Researcher: The target is a plasmid stabilisation system protein from Cardiobacterium: MYRIRWRNLATAALEDIAAYIAEDNYYAAMRMVGKIRSATDNMIAFMPWMFPADDNRPDLRICTLARPYLIYYRILEDEYTVEIIDIIHAARGSKR

The starting antibody Fv, numbered sequentially along each chain, is: VH: QVQLVQSGAEVKKPGSSVKVSCKASGYTYTVQVAHWVRQAPGQGLEWMGWIFLTTGKAQYNEKFKGRVTITADKSTSTAYMELSSLRSEDTAVYYCARNEDGFLYWGQGTTVTVSS VL: DIQMTQSPSSLSASVGDRVTITCKASQNIDDALAWYQQKPGKAPKSLISSASTLLSGVPSRFSGSGSGTDFTLTISSLQPEDFATYFCQQLLKVPFTFGQGTKVEIK

A model of the two together, with the target as the first chain:
Amino acid sequence: MYRIRWRNLATAALEDIAAYIAEDNYYAAMRMVGKIRSATDNMIAFMPWMFPADDNRPDLRICTLARPYLIYYRILEDEYTVEIIDIIHAARGSKR
Amino acid sequence: QVQLVQSGAEVKKPGSSVKVSCKASGYTYTVQVAHWVRQAPGQGLEWMGWIFLTTGKAQYNEKFKGRVTITADKSTSTAYMELSSLRSEDTAVYYCARNEDGFLYWGQGTTVTVSS
Amino acid sequence: DIQMTQSPSSLSASVGDRVTITCKASQNIDDALAWYQQKPGKAPKSLISSASTLLSGVPSRFSGSGSGTDFTLTISSLQPEDFATYFCQQLLKVPFTFGQGTKVEIK
Repeated sequence: MYRIRWRNLATAALEDIAAYIAEDNYYAAMRMVGKIRSATDNMIAFMPWMFPADDNRPDLRICTLARPYLIYYRILEDEYTVEIIDIIHAARGSKR
Repeated sequence: QVQLVQSGAEVKKPGSSVKVSCKASGYTYTVQVAHWVRQAPGQGLEWMGWIFLTTGKAQYNEKFKGRVTITADKSTSTAYMELSSLRSEDTAVYYCARNEDGFLYWGQGTTVTVSS
Repeated sequence: DIQMTQSPSSLSASVGDRVTITCKASQNIDDALAWYQQKPGKAPKSLISSASTLLSGVPSRFSGSGSGTDFTLTISSLQPEDFATYFCQQLLKVPFTFGQGTKVEIK
């Protein structure tokens, strides 16, 4: 399986998501974090080519397993590594 | 396995400050969150505040607002709690707790005794 | 602040007994409740999250139920290692307040 490397932007995005949800329910926040981490650790790490490339950035791929959040990553084949780039709410992503 | 190690026991005078550290190891793939909870002798548990280690965002129990500061050093996986203007009723065991998979894992506790 | 009230404050029971501890919130907290076990001189230990989800490695004799304002921790067949103080905690809104605890003692 591929090694997962999180860019600081993606880690901060994940924490901001958790902080936002936790204002109303701590466990809902932790469940969403778990859903995102499961998508990266249990799916992307094993089959990183299964998710489609972004039309505007073909070097990036988009995992949709943790709706409403989109997980942006790239595959660094030379390093056998997937780099998690950003996590964006689907509604904000569609405004671009 | 997540392991949490807190700094050692402290004896403090009223009006002074104390800073307790909590270092985690074996922490793998959850959002890094640290809670601080205290327990006075023979008493229940009292939540003091929490921090997200990457962003440094913290929230506090309003009871301690203005006296407690929670900080973190992500590079060492260490959280800190500083309590100022100490009073005798601040004598307690201070616990850190870290979230892993929706559950809290607790440090061993740090006894802080405030006496003149 | 959301107040958490446990009952009873203490109970005496024999090995093999079914033990029930209740926790009542001063307002609706949905399922945002955790249960902890604490032995004298030790840190608390997580048992249950989200009212009913058992932590891996916690014996199946422990179960949690309830939602809204009324919650229950049940030990189906009390064992010698279960004599401890049990706390609930609400995790809906800051400050994440605890119940005052329930001490379970050997009869």

Modeller: Every structure and outcome here is a computational prediction, judged at the interface rather than measured.

Researcher: How would binding shift with heavy-chain p.Thr55Trp + light-chain p.Ser50Asn?

Modeller: It would likely weaken, so the start remains the parent. Heavy-chain Thr55, in CDR-H2, sits against target Ala12 and hydrogen-bonds to Glu15; light-chain Ser50 meets target Tyr27. The variant has no reliable pose, though tryptophan may crowd the helix.

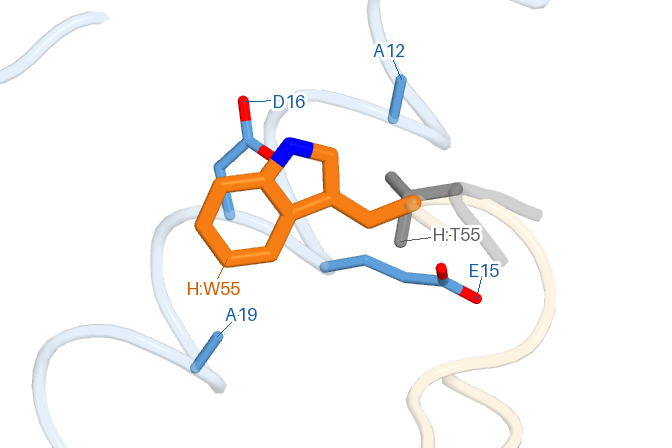
Heavy-chain p.Thr55Trp near target Ala12 and Glu15, with the old side chain gray, the new orange and target residues blue. Each close-up shows one of several predicted models, with close polar atoms joined by dashes; the text follows the consensus of the predictions, so the two can differ.

Researcher: Would heavy-chain p.Phe52Ala + light-chain p.Leu92Trp mature affinity?

Modeller: No, predicted affinity erodes sharply, and no dependable pose emerges. Heavy-chain Phe52 covers target Glu15, Ala18 and Ala19, which alanine could hardly do. Tryptophan also adds bulk where light-chain Leu92 meets target Asn25, so either could be responsible.

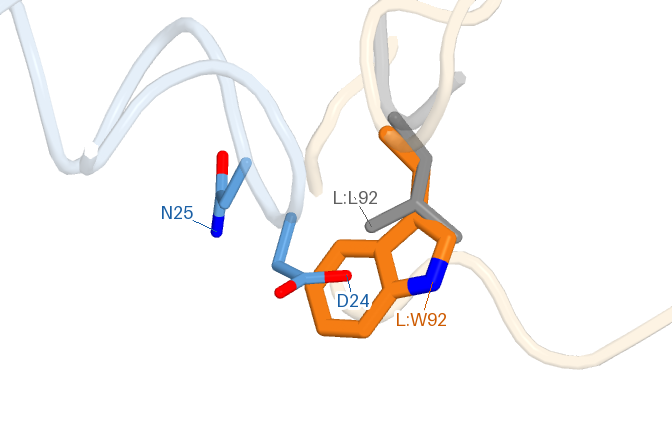
Light-chain p.Leu92Trp near target Asp24 and Asn25.

Researcher: Where does heavy-chain p.Tyr29His + light-chain p.Ser49Asn + p.Ser50Ala stand against the parent?

Modeller: About level in the prediction, so the parent stays. Heavy-chain His29 only grazes target Arg37, where tyrosine packed. Light-chain Asn49 keeps contact with target Tyr27, while Ala50 loosens it. These positions seem tolerant.

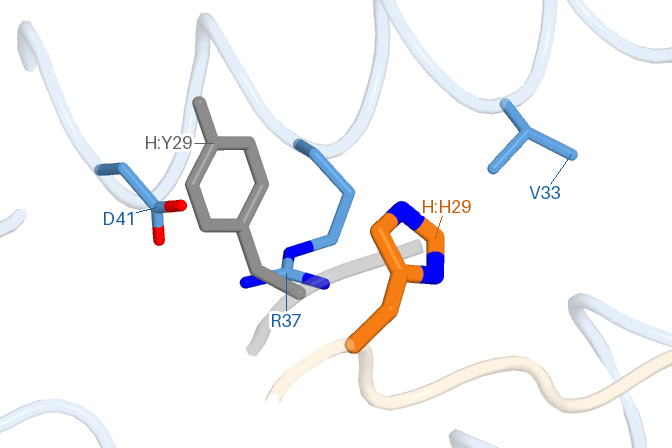
Heavy-chain p.Tyr29His near target Val33 and Arg37.

Researcher: What happens to binding with heavy-chain p.Lys57Arg + light-chain p.Leu91Val?

Modeller: It would likely weaken, and the pose is uncertain. Heavy-chain Lys57 forms a salt bridge with target Asp16, and light-chain Leu91 lies against target Tyr26 and Tyr27. Arginine preserves the charge, so valine's shorter reach may be the problem.

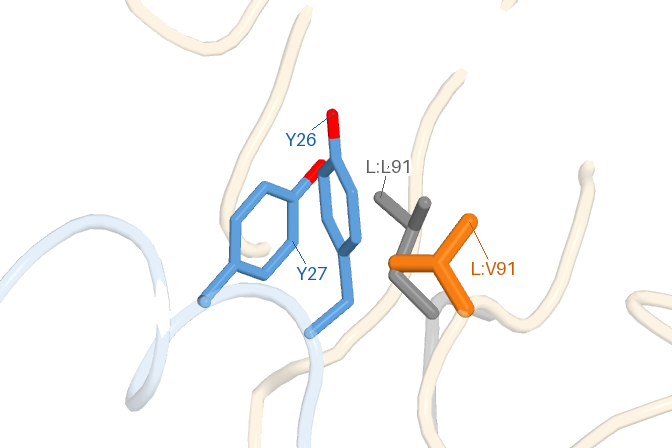
Light-chain p.Leu91Val near target Tyr26 and Tyr27.

Researcher: Is heavy-chain p.Phe52His + light-chain p.Ala32Ile + p.Leu33Met affinity-maturing?

Modeller: No, modelled affinity falls steeply, with no trustworthy pose. Histidine brings polarity to the target's alanine patch, while light-chain Ala32 and Leu33 originally just brush target Tyr27. Their separate effects are unknown.

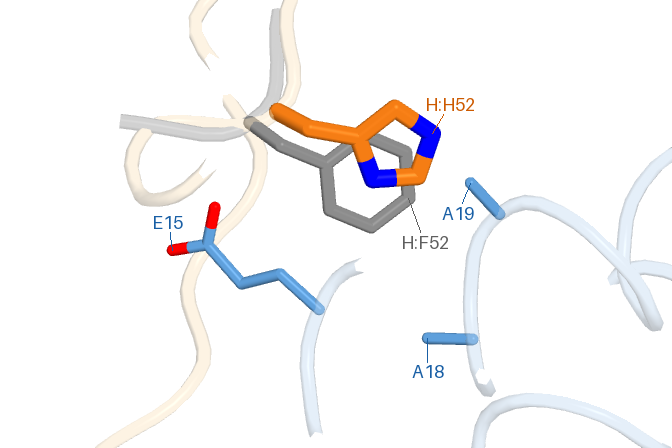
Heavy-chain p.Phe52His laid onto the parent's pose, near target Glu15, Ala18 and Ala19.

Researcher: Where does heavy-chain p.Thr55Ile + light-chain p.Leu92Val stand?

Modeller: Ahead in predicted binding, becoming the parent. Heavy-chain Ile55 gives up threonine's side-chain hydrogen bond to target Glu15, keeps the backbone one and extends its packing to Asp16. Light-chain Val92 still meets target Asn25. Heavy-chain Gln32 gains a backbone hydrogen bond to target Glu15, while heavy-chain Lys57 loses its salt bridge. Broader packing may outweigh the losses.

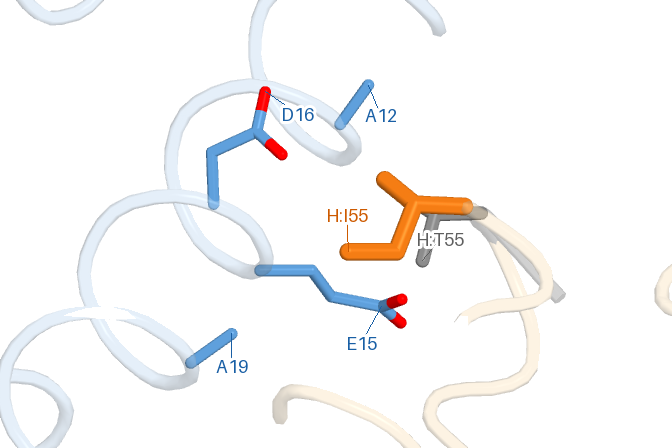
Heavy-chain p.Thr55Ile near target Ala12, Glu15 and Asp16.

Researcher: How would binding respond to light-chain p.Asp31Tyr + p.Ala32Arg?

Modeller: It would likely weaken greatly, and the pose is unresolved. These CDR-L1 swaps remove light-chain Asp31's salt bridge with target Arg31 and add a bulky positive residue nearby, plausibly causing repulsion or crowding.

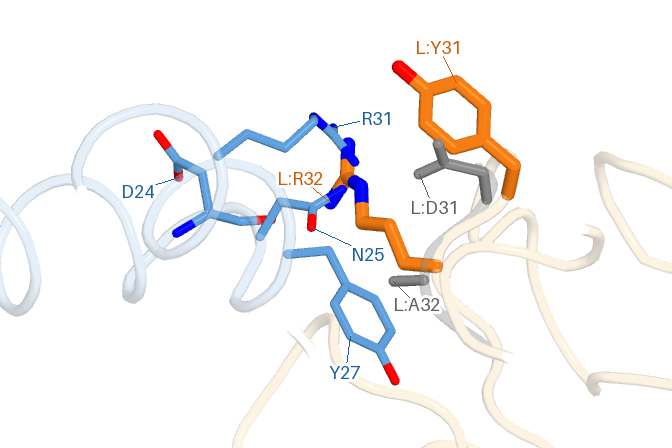
Light-chain p.Asp31Tyr + p.Ala32Arg laid onto the parent's pose, near target Tyr27 and Arg31.

Researcher: Would heavy-chain p.Thr30Pro + p.Lys57Arg + p.Glu100Ile mature affinity?

Modeller: Yes, predicted affinity rises, and all three carry forward. In CDR-H1, Thr30 only skims target Arg37, whereas proline's nonpolar ring nestles against target Trp6, Leu14 and Arg37. Heavy-chain Arg57 restores the bridge to target Asp16 and rests on Ala19. Heavy-chain position 100 makes no lasting contact either way. This step cannot apportion credit.

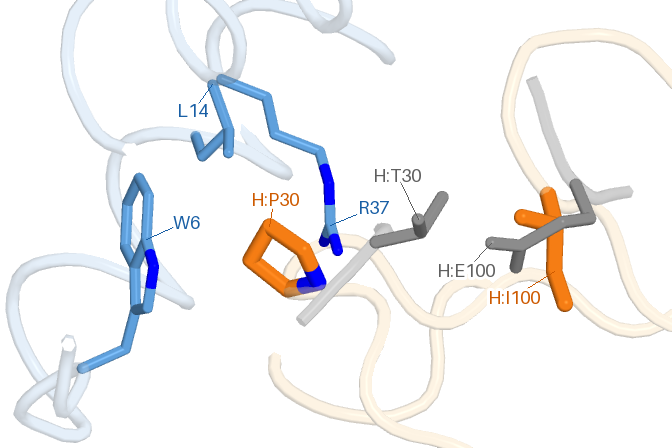
Heavy-chain p.Thr30Pro + p.Glu100Ile, with target Trp6, Leu14 and Arg37.

Researcher: How does light-chain p.Asp30Leu + p.Ser50Asn + p.Leu91Phe compare?

Modeller: Level in the model, so nothing is kept. Light-chain position 30 stays peripheral, Asn50 leans more closely on target Tyr27, and Phe91 reproduces leucine's contacts with both target tyrosines. Light-chain Asp31's salt bridge disappears without evident net cost.

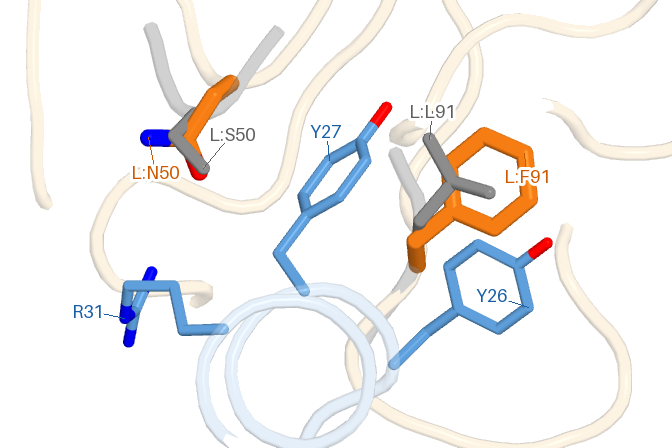
Light-chain p.Leu91Phe + p.Ser50Asn near target Tyr26, Tyr27 and Arg31.

Researcher: How would heavy-chain p.Gln32Lys + p.Ile55Met shift binding?

Modeller: It would likely weaken severely. Both positions keep backbone hydrogen bonds to target Glu15, but heavy-chain Met55 loses target Ala12, and heavy-chain Pro30 slips off target Leu14. Branched isoleucine may fit better than flexible methionine, although the lysine could also contribute.

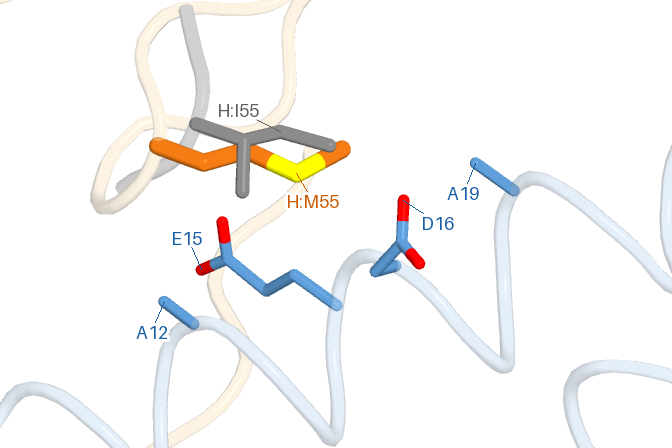
Heavy-chain p.Ile55Met near target Ala12, Glu15 and Asp16.

Researcher: Is heavy-chain p.Pro30Ser + p.Phe52Met a maturing change?

Modeller: No, computed affinity erodes. Heavy-chain Met52 covers the same target residues as phenylalanine, but small, polar Ser30 abandons target Trp6 and Leu14 and scarcely reaches Arg37. That lost packing is the likelier cause.

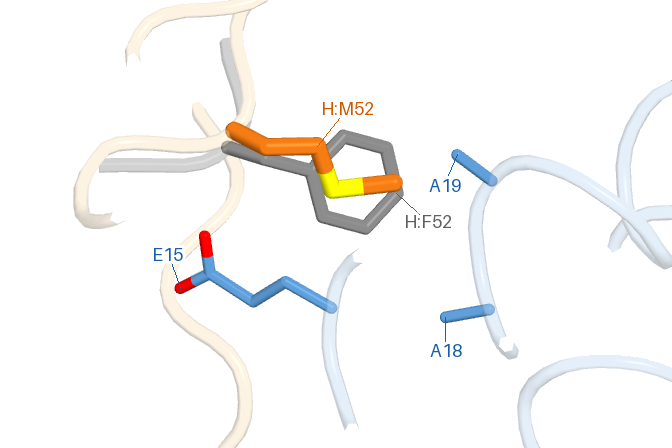
Heavy-chain p.Phe52Met near target Glu15, Ala18 and Ala19.

Researcher: Where does heavy-chain p.Asn99Asp stand?

Modeller: Ahead in predicted binding, and it becomes the parent. This CDR-H3 residue keeps its hydrogen bond to target Tyr26 and its contact with Met30, and now also presses against Tyr26. The lone swap earns the credit, perhaps because a carboxylate accepts the tyrosine's hydrogen bond more strongly than an amide does.

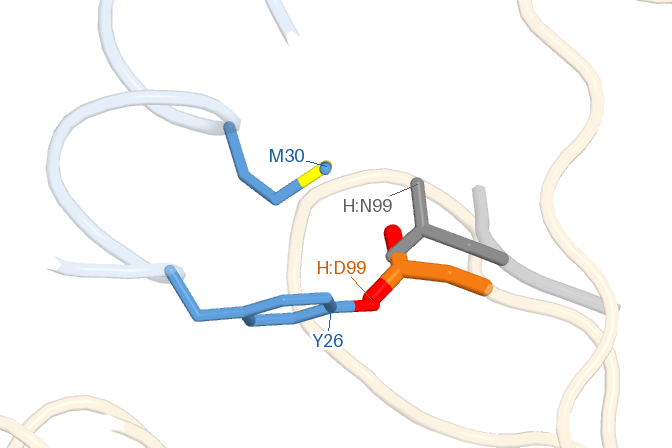
Heavy-chain p.Asn99Asp near target Tyr26 and Met30.

Researcher: What would heavy-chain p.Pro30Thr + p.Thr54Gly do to binding?

Modeller: Probably weaken it. Heavy-chain Thr30 reaches target Trp6, Thr11 and Leu14 but leaves Arg37. Glycine retains only the backbone hydrogen bond to target Glu15, losing threonine's side-chain bond and its packing on Thr11, Ala12 and Glu15. Heavy-chain Arg57's bridge also goes, and new contacts elsewhere apparently cannot compensate.

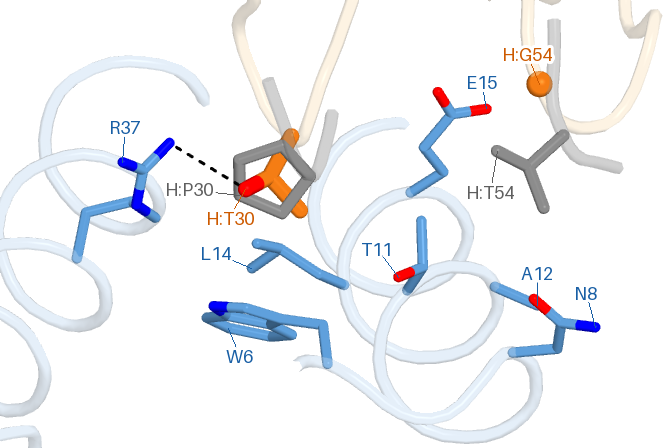
Heavy-chain p.Pro30Thr + p.Thr54Gly near target Trp6, Thr11, Leu14 and Glu15.

Researcher: Would light-chain p.Asp31Glu mature affinity?

Modeller: No, predicted affinity stays flat, and aspartate remains. The longer acid loses the bridge to target Arg31, while heavy-chain Arg57 switches from target Asp16 to Glu23. These particular charge pairings appear negotiable.

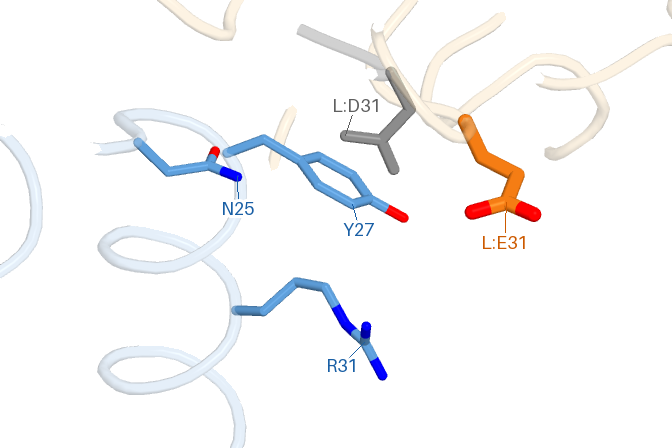
Light-chain p.Asp31Glu near target Tyr27 and Arg31.

Researcher: How does heavy-chain p.Pro30Leu + light-chain p.Ala34His compare?

Modeller: Behind the parent in predicted binding. Heavy-chain Leu30 touches the same target residues as proline, but heavy-chain Tyr29 loses target Arg37 and heavy-chain Thr54 loses target Thr11. Light-chain His34 gives up alanine's faint touch on target Tyr27. Proline's rigidity may matter, though neither swap is isolated.

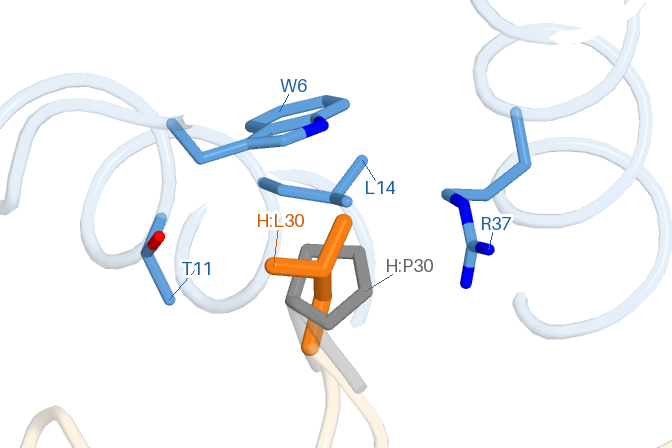
Heavy-chain p.Pro30Leu near target Trp6, Leu14 and Arg37.

Researcher: How would binding shift with heavy-chain p.Tyr29Leu + light-chain p.Phe96Leu?

Modeller: It would probably strengthen greatly, making this the parent. Heavy-chain Leu29 largely withdraws from target Arg37, and light-chain Leu96 still packs against target Tyr26. Heavy-chain Val33 gains target Met30, and light-chain Asp31 trades its salt bridge for hydrogen bonding and packing with target Tyr27. Smaller side chains may let the loops settle, but the contacts do not explain so large a gain.

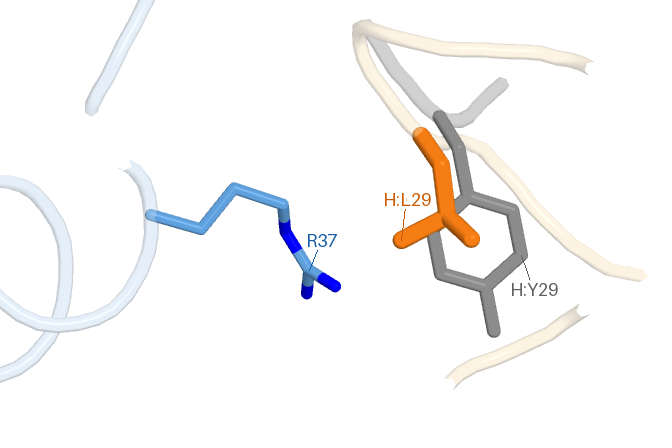
Heavy-chain p.Tyr29Leu near target Arg37.

Researcher: Is light-chain p.Ser50Thr + p.Leu91Lys affinity-maturing?

Modeller: No, modelled affinity is about unchanged, so the parent stays. Light-chain Thr50 packs against target Tyr27 without serine's hydrogen bond. Light-chain Lys91 keeps the backbone bond to target Tyr27 and the packing on Tyr26, its hydrocarbon stem presumably standing in for leucine.

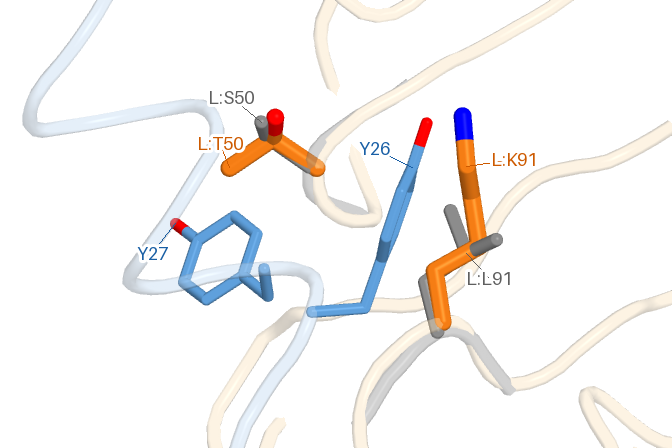
Light-chain p.Leu91Lys + p.Ser50Thr near target Tyr26 and Tyr27.

Researcher: Which design is best overall?

Modeller: The current parent, predicted to bind far better than the start, with a confidently modelled interface. It carries heavy-chain p.Tyr29Leu + p.Thr30Pro + p.Thr55Ile + p.Lys57Arg + p.Asn99Asp + p.Glu100Ile and light-chain p.Leu92Val + p.Phe96Leu.

Its sequence is: VH: QVQLVQSGAEVKKPGSSVKVSCKASGYTLPVQVAHWVRQAPGQGLEWMGWIFLTIGRAQYNEKFKGRVTITADKSTSTAYMELSSLRSEDTAVYYCARDIDGFLYWGQGTTVTVSS VL: DIQMTQSPSSLSASVGDRVTITCKASQNIDDALAWYQQKPGKAPKSLISSASTLLSGVPSRFSGSGSGTDFTLTISSLQPEDFATYFCQQLVKVPLTFGQGTKVEIK

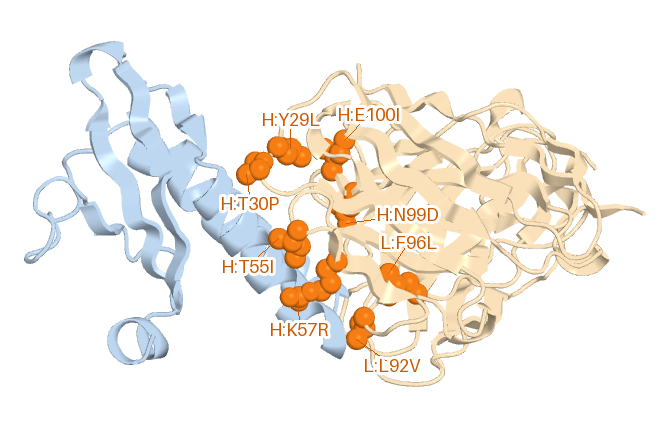
The final complex, target pale blue and binder pale orange, with side chains differing from the start as orange spheres.

Researcher: What does this target want from a binder?

Modeller: The predictions favor close coverage of the target helix around Glu15, using heavy-chain Phe52's nonpolar ring, Thr54's hydroxyl and Ile55's branched side chain, with Arg57 beside target Asp16. Heavy-chain Pro30 suits the patch by target Trp6.

Target Tyr26 is the other focus. It favors hydrogen bonds from heavy-chain His35 and Asp99, and nonpolar surface from heavy-chain Trp50 and light-chain Leu91 and Leu96. Light-chain positions 50 and 91 tolerate several side chains beside the target's tyrosines.

The predictions discourage shrinking heavy-chain Thr54, replacing Pro30 or Phe52, putting tryptophan or methionine at heavy-chain 55, and adding bulk at light-chain 32. Those warnings all come from combined swaps, so they apply less certainly to each residue alone.